Biochemist: The target is the ribonuclease VapC from Planctomycetia: MNYLLDTNVCSAFVKRPSSLFHKFVQHSGRLATTTIVLGELSAWAYRRPHPETLLEPINNELLSEVALLDFDRRCADRFGRLRAELLSQGLGGNPVDLMIASVALEHDLTLVTNNVRHFEPIRGLRVEDWLA

The starting design is a 68-residue minibinder: MKPPSEMTPAERRAARRDELRRKLRNMLALTLRFAAGDDPFADDGEPPPSPAEIAEFRNRSQAEIDSI

This is the structural model for those sequences.
């Protein structure tokens, strides 16, 4: 297990897989996402008139390739520490991004995202952009 | 269908190729359906993939699967 995929990478795989299919083949068995990301993907699907058109490929094509990691008690503690540190520096940030980063840090995974600058303030987090 | 612990390395590779071919087929069908009218790309402001882009995706991915 090496990589944690953020919401934008997961949605890109579902809607436009051409830039990502090779990465999923190359890193088979080494990919994860988190229940926080699944929550965002679910919200994306339920905003459409026919949510099943996205829910089906999310469950059948994406989640068959990635492990699903819980935002558990250890992740919650990591998040609280990181959020308090950033707020003390005047850096609010997006709490959902910080929750995703907390899962990556607890599992010692590299976060895969196309929004690298969103994660720059988080020390010790390895980040890669697979959509660049 | 054998469990992976009972497969030879060649059998495991063949099973993975078959799984990936099924996945590629499903993802191509999904991409075409989105391009035809149920368009998640409209939320992002991106145009749907062109027929040339889809054909390139199919050909490149099939070649990669075949090399496993």

How does it sit?

Structural biologist: Its two helices meet around target F21, with binder K23 pairing with target E61 and E65. The loop between them brings acidic residues to target K15, R16 and R48. All the structures and binding changes I describe are computed, not measured.

Biochemist: I need something at least as good as the start. Does the binder replacement E64Y clear that bar?

Structural biologist: No, it is predicted to fall short. In the second helix, glutamate lies against target H22 and V25. Tyrosine keeps only V25, so losing the histidine contact may be the cost.

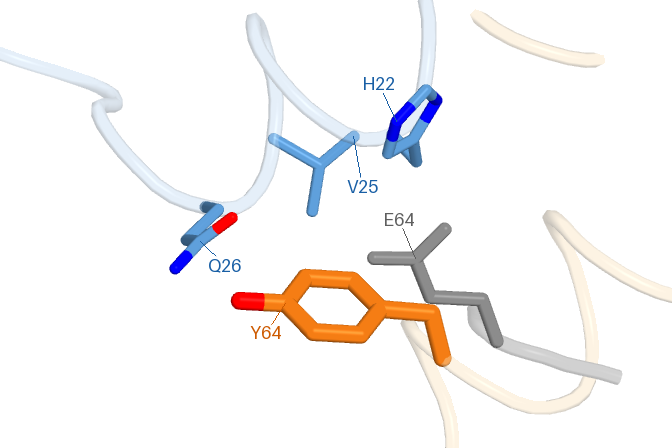
E64Y near target H22, V25 and Q26, with the old side chain gray, the new one orange and target residues blue. Throughout, dashed lines are the polar contacts of just the one model drawn; the description keeps to bonds found in a majority of the models.

Biochemist: Does binding go down with L24M?

Structural biologist: Yes, predicted binding drops sharply. This first-helix leucine rests on target F21, and the methionine variant cannot be placed reliably. Leucine's compact, branched shape may matter here.

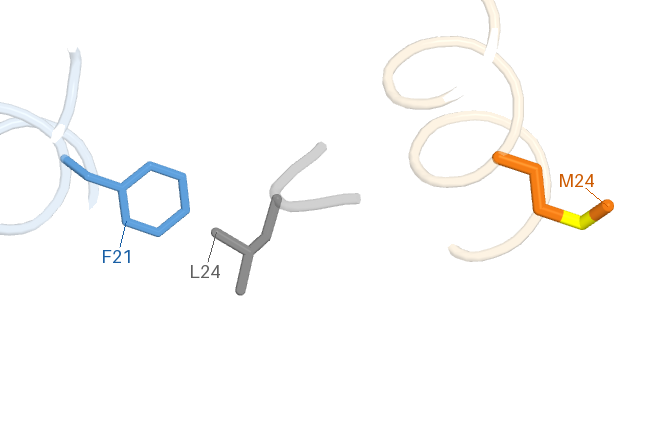
L24M overlaid on the earlier pose, beside target F21.

Biochemist: Any benefit from T31I?

Structural biologist: None, it is a large predicted liability. This first-helix threonine only grazes target P17, and with isoleucine no dependable binding arrangement emerges. Space may be tight, but so light a contact explains little.

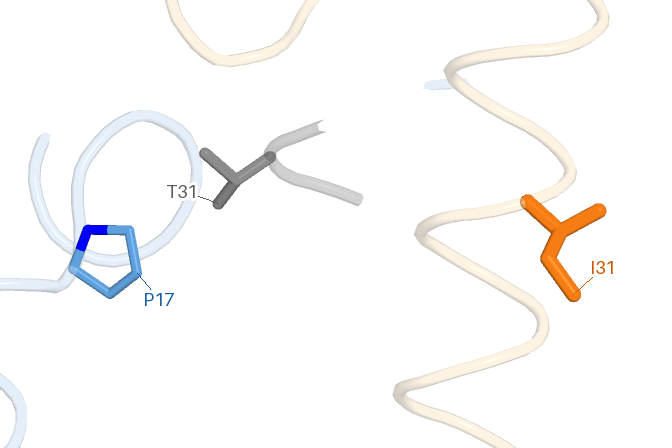
T31I overlaid on the earlier pose, beside target P17.

Biochemist: Does L30K at least match the start?

Structural biologist: No, it is predicted to fall far short. The first-helix leucine covers target P57, while the lysine variant's placement is uncertain. A charge probably suits that nonpolar contact poorly.

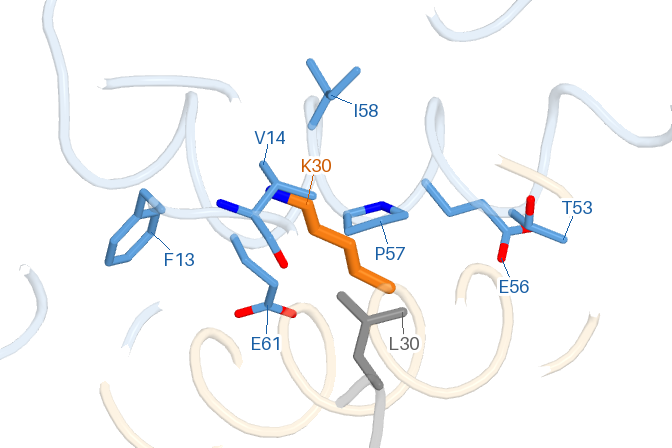
L30K overlaid on the earlier pose, among target residues including F13, P57 and E61.

Biochemist: Does D39N weaken binding?

Structural biologist: No, predicted binding rises instead, making this variant the current lead. Both side chains merely brush target R48 from the loop, though elsewhere binder R60 gains packing and a hydrogen bond with target H22. The local contacts don't explain the improvement.

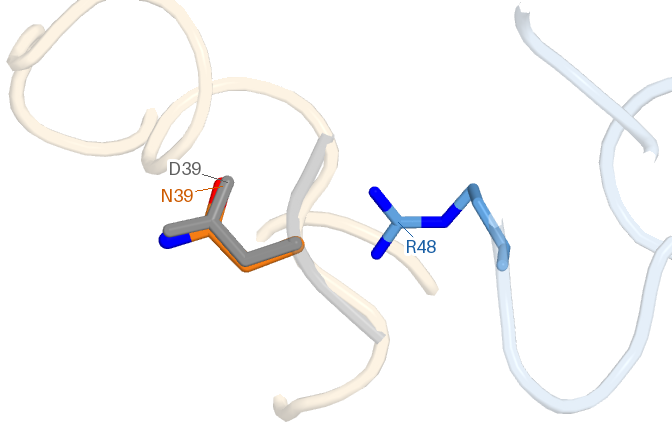
D39N beside target R48.

Biochemist: Is anything gained by adding F41Y?

Structural biologist: Yes, there is a predicted benefit, and it joins D39N in the current lead. The loop's ring still lies against target K15 and R16, and tyrosine adds a hydrogen bond to the K15 backbone. That plausibly anchors the loop, although other contacts shift, including the loss of binder R60's hydrogen bond.

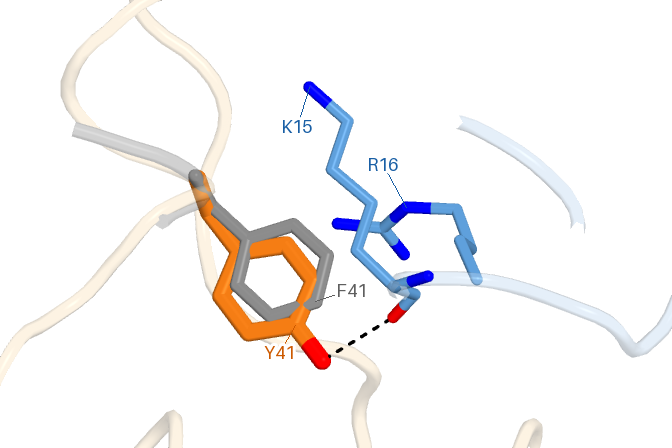
F41Y beside target K15 and R16.

Biochemist: On this background, does E64Y hold up against the current lead?

Structural biologist: No, it falls far below it in the prediction. Glutamate leans on target H22 here, and the tyrosine variant has no trustworthy placement. Both results suggest that a bulky ring is a poor substitute beside that histidine.

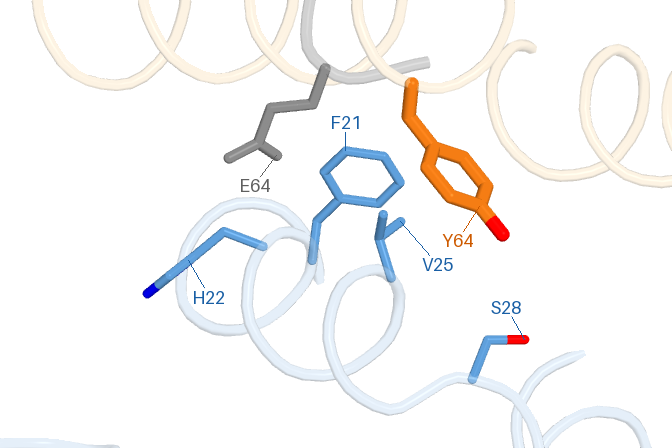
E64Y near target F21, H22, V25 and S28.

Biochemist: Does binding fall after S61T?

Structural biologist: Yes, modelled binding falls steeply. This second-helix serine touches target F21, and threonine reaches H22 too. Other contacts appear, but binder K23 and N26 lose their polar links to target E61. The extra methyl may nudge the binder out of register.

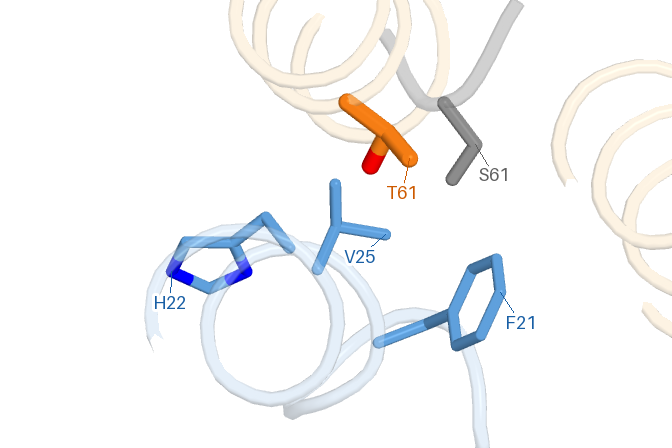
S61T near target F21, H22 and V25.

Biochemist: Does F57Q help?

Structural biologist: No, it is expected to hurt badly. From the second helix, phenylalanine spans target P17, S18 and F21. With glutamine the complex is uncertain, probably because a polar amide cannot replace that broad nonpolar face.

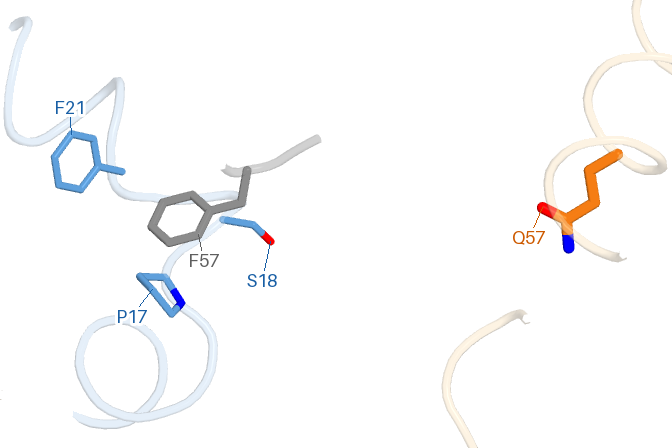
F57Q overlaid on the earlier pose, near target P17, S18 and F21.

Biochemist: Is F34Y as good as the current lead?

Structural biologist: Yes, it roughly matches it in the prediction, but isn't carried forward. This first-helix ring keeps target K15, T53 and L54, loses V14 and gains a hydrogen bond to the T53 backbone. The trade appears even.

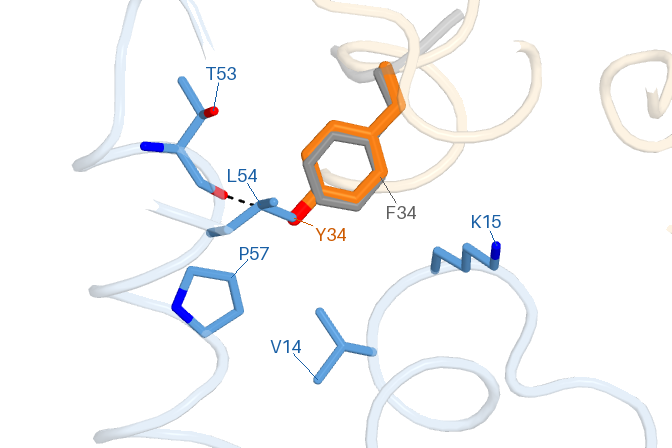
F34Y near target V14, K15, T53, L54 and P57.

Biochemist: Does M27F lower binding?

Structural biologist: Yes, computed binding is much lower. The first-helix methionine nestles against target F13, P17 and F21. Phenylalanine keeps these and adds E61, but binder K23 and N26 lose hydrogen bonds to that glutamate, and binder L30 leaves target P57. The rigid ring may displace its helix.

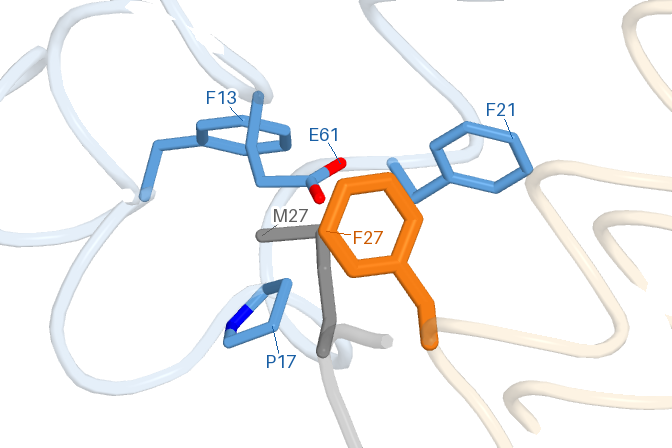
M27F among target F13, P17, F21 and E61.

Biochemist: Any advantage in P48Q?

Structural biologist: None, it carries a heavy predicted penalty. The proline hardly reaches target R16, yet the glutamine variant has no convincing placement. Proline's stiffness may hold the loop in shape.

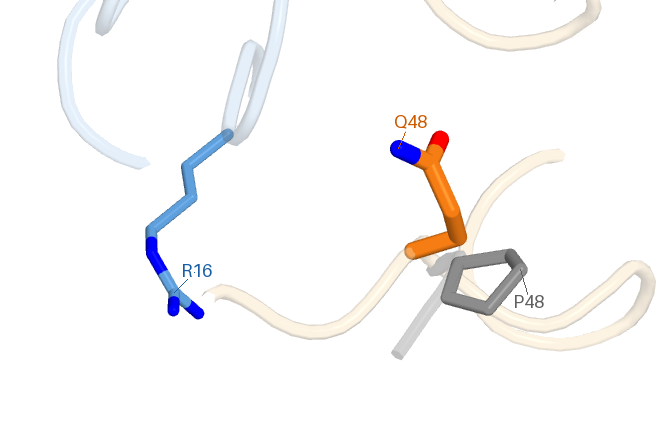
P48Q beside target R16.

Biochemist: Does R16K, at the binder's own R16, meet the current lead's standard?

Structural biologist: Yes, it is predicted to be about equal, though arginine stays. From the first helix, lysine keeps the hydrogen bond to target S28 but loses the salt bridge to target E65, suggesting that this bridge is dispensable.

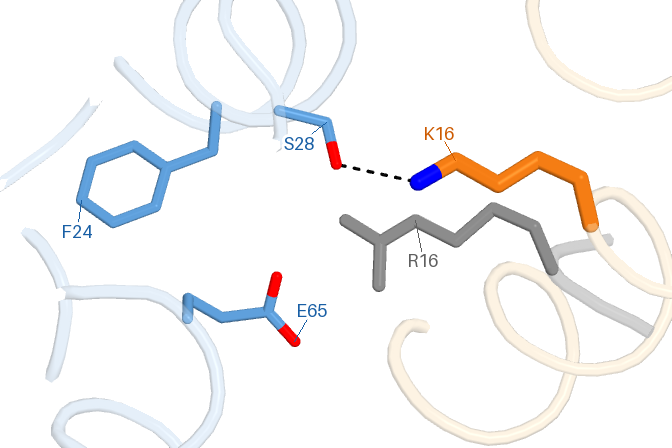
Binder R16K near target F24, S28 and E65.

Biochemist: Does binding decline with P47D?

Structural biologist: No, it is predicted to improve, and this variant becomes the current lead. Either loop residue hydrogen-bonds to target R16 through its backbone. Binder E46 gains a salt bridge to target K15, while binder I68 leaves target V25. Added flexibility or negative charge may suit this basic patch.

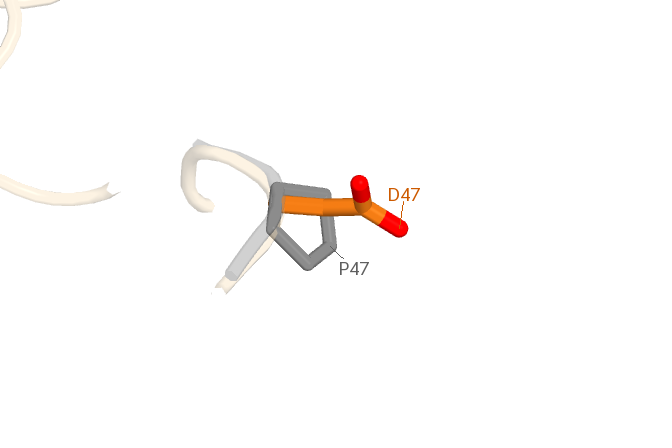
P47D, with no target residue close enough to be drawn.

Biochemist: Is there a gain from E53F?

Structural biologist: No, a large loss is predicted. This second-helix glutamate forms a salt bridge with target R16. Phenylalanine cannot, which may be why the variant finds no reliable seat.

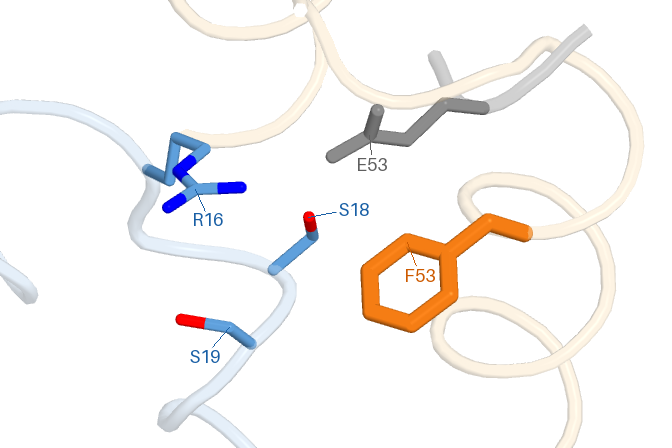
E53F near target R16, S18 and S19.

Biochemist: Does D38S keep up with the current lead?

Structural biologist: No, it is predicted to trail far behind. The loop aspartate touches target R48 and P49 and pairs with the arginine's charge. With serine the arrangement is doubtful, plausibly for want of that attraction.

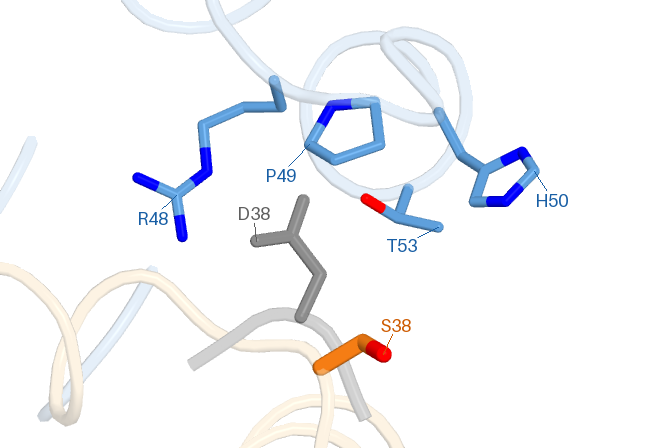
D38S overlaid on the earlier pose, near target R48, P49, H50 and T53.

Biochemist: Is binding reduced by M27I?

Structural biologist: Yes, greatly, in the prediction. Isoleucine retains target P17 and F21 but misses F13, and binder N26 loses its hydrogen bond to target E61. Taken with phenylalanine, this suggests that the site prefers methionine's slender, flexible reach.

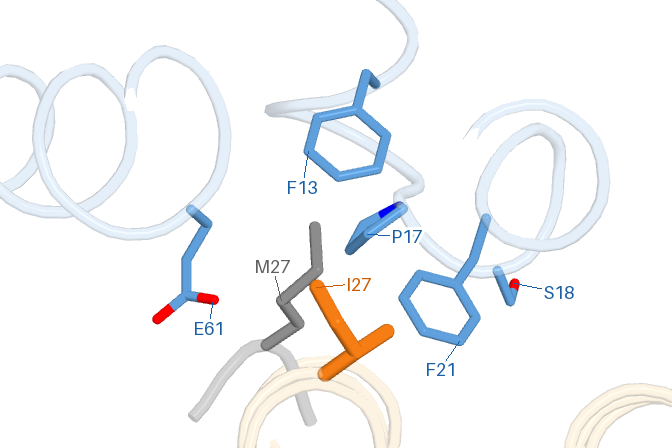
M27I among target F13, P17, S18, F21 and E61.

Biochemist: Any benefit from F34M?

Structural biologist: None, it is a major predicted setback. The ring rests on target K15 and L54, whereas methionine only skims K15 and R16. Binder contacts with target E61 and P57 and a salt bridge to R48 also go. Since tyrosine is tolerated, an aromatic ring seems to be what counts.

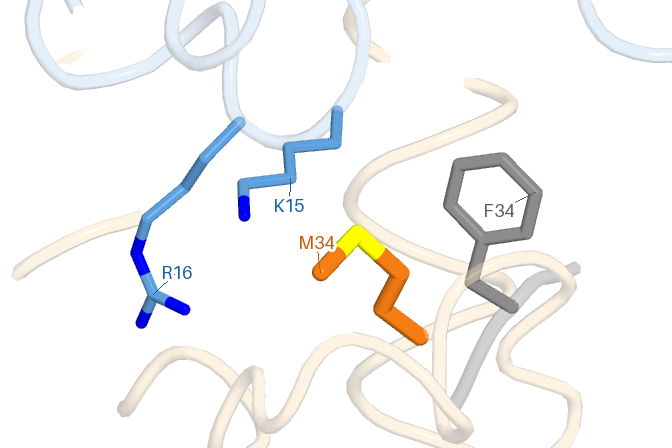
F34M near target K15 and R16, with the old binder overlaid on the new pose.

Biochemist: Which design comes out best overall?

Structural biologist: The one carrying D39N, F41Y and P47D, predicted to bind far better than the start: MKPPSEMTPAERRAARRDELRRKLRNMLALTLRFAAGDNPYADDGEDPPSPAEIAEFRNRSQAEIDSI

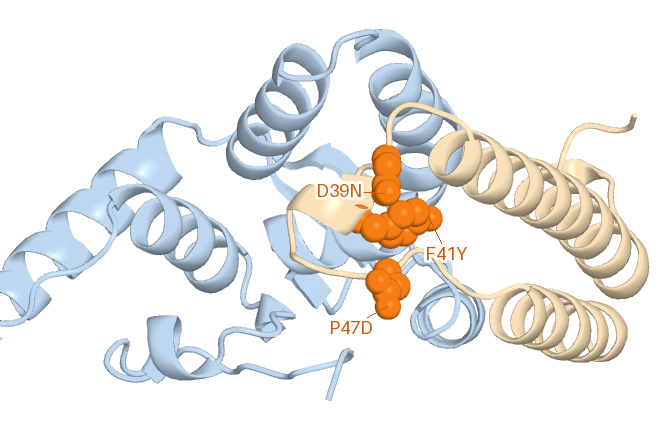
The final complex, with the target pale blue, the binder pale orange and the side chains changed by D39N, F41Y and P47D as orange spheres.

Biochemist: So what does this target want from a binder?

Structural biologist: The predictions favor closely fitted nonpolar side chains around target F13, P17 and F21: leucine at binder position 24, methionine at 27 and phenylalanine at 57. Alongside, they favor binder L30 on target P57 and an aromatic ring at binder position 34.

For the target's basic K15, R16 and R48, they favor acidic partners, notably binder D38 and E53, and a loop carrying N39, Y41, D47 and P48. Binder E64 is preferred to tyrosine beside target H22.

They disfavor extra bulk at binder positions 31 and 61, polar replacements in the nonpolar patch, and removing the charge at 38 or 53. Several much poorer variants also lose the hydrogen bond from binder N26 to target E61, so it looks worth preserving even when a replacement offers new contacts elsewhere.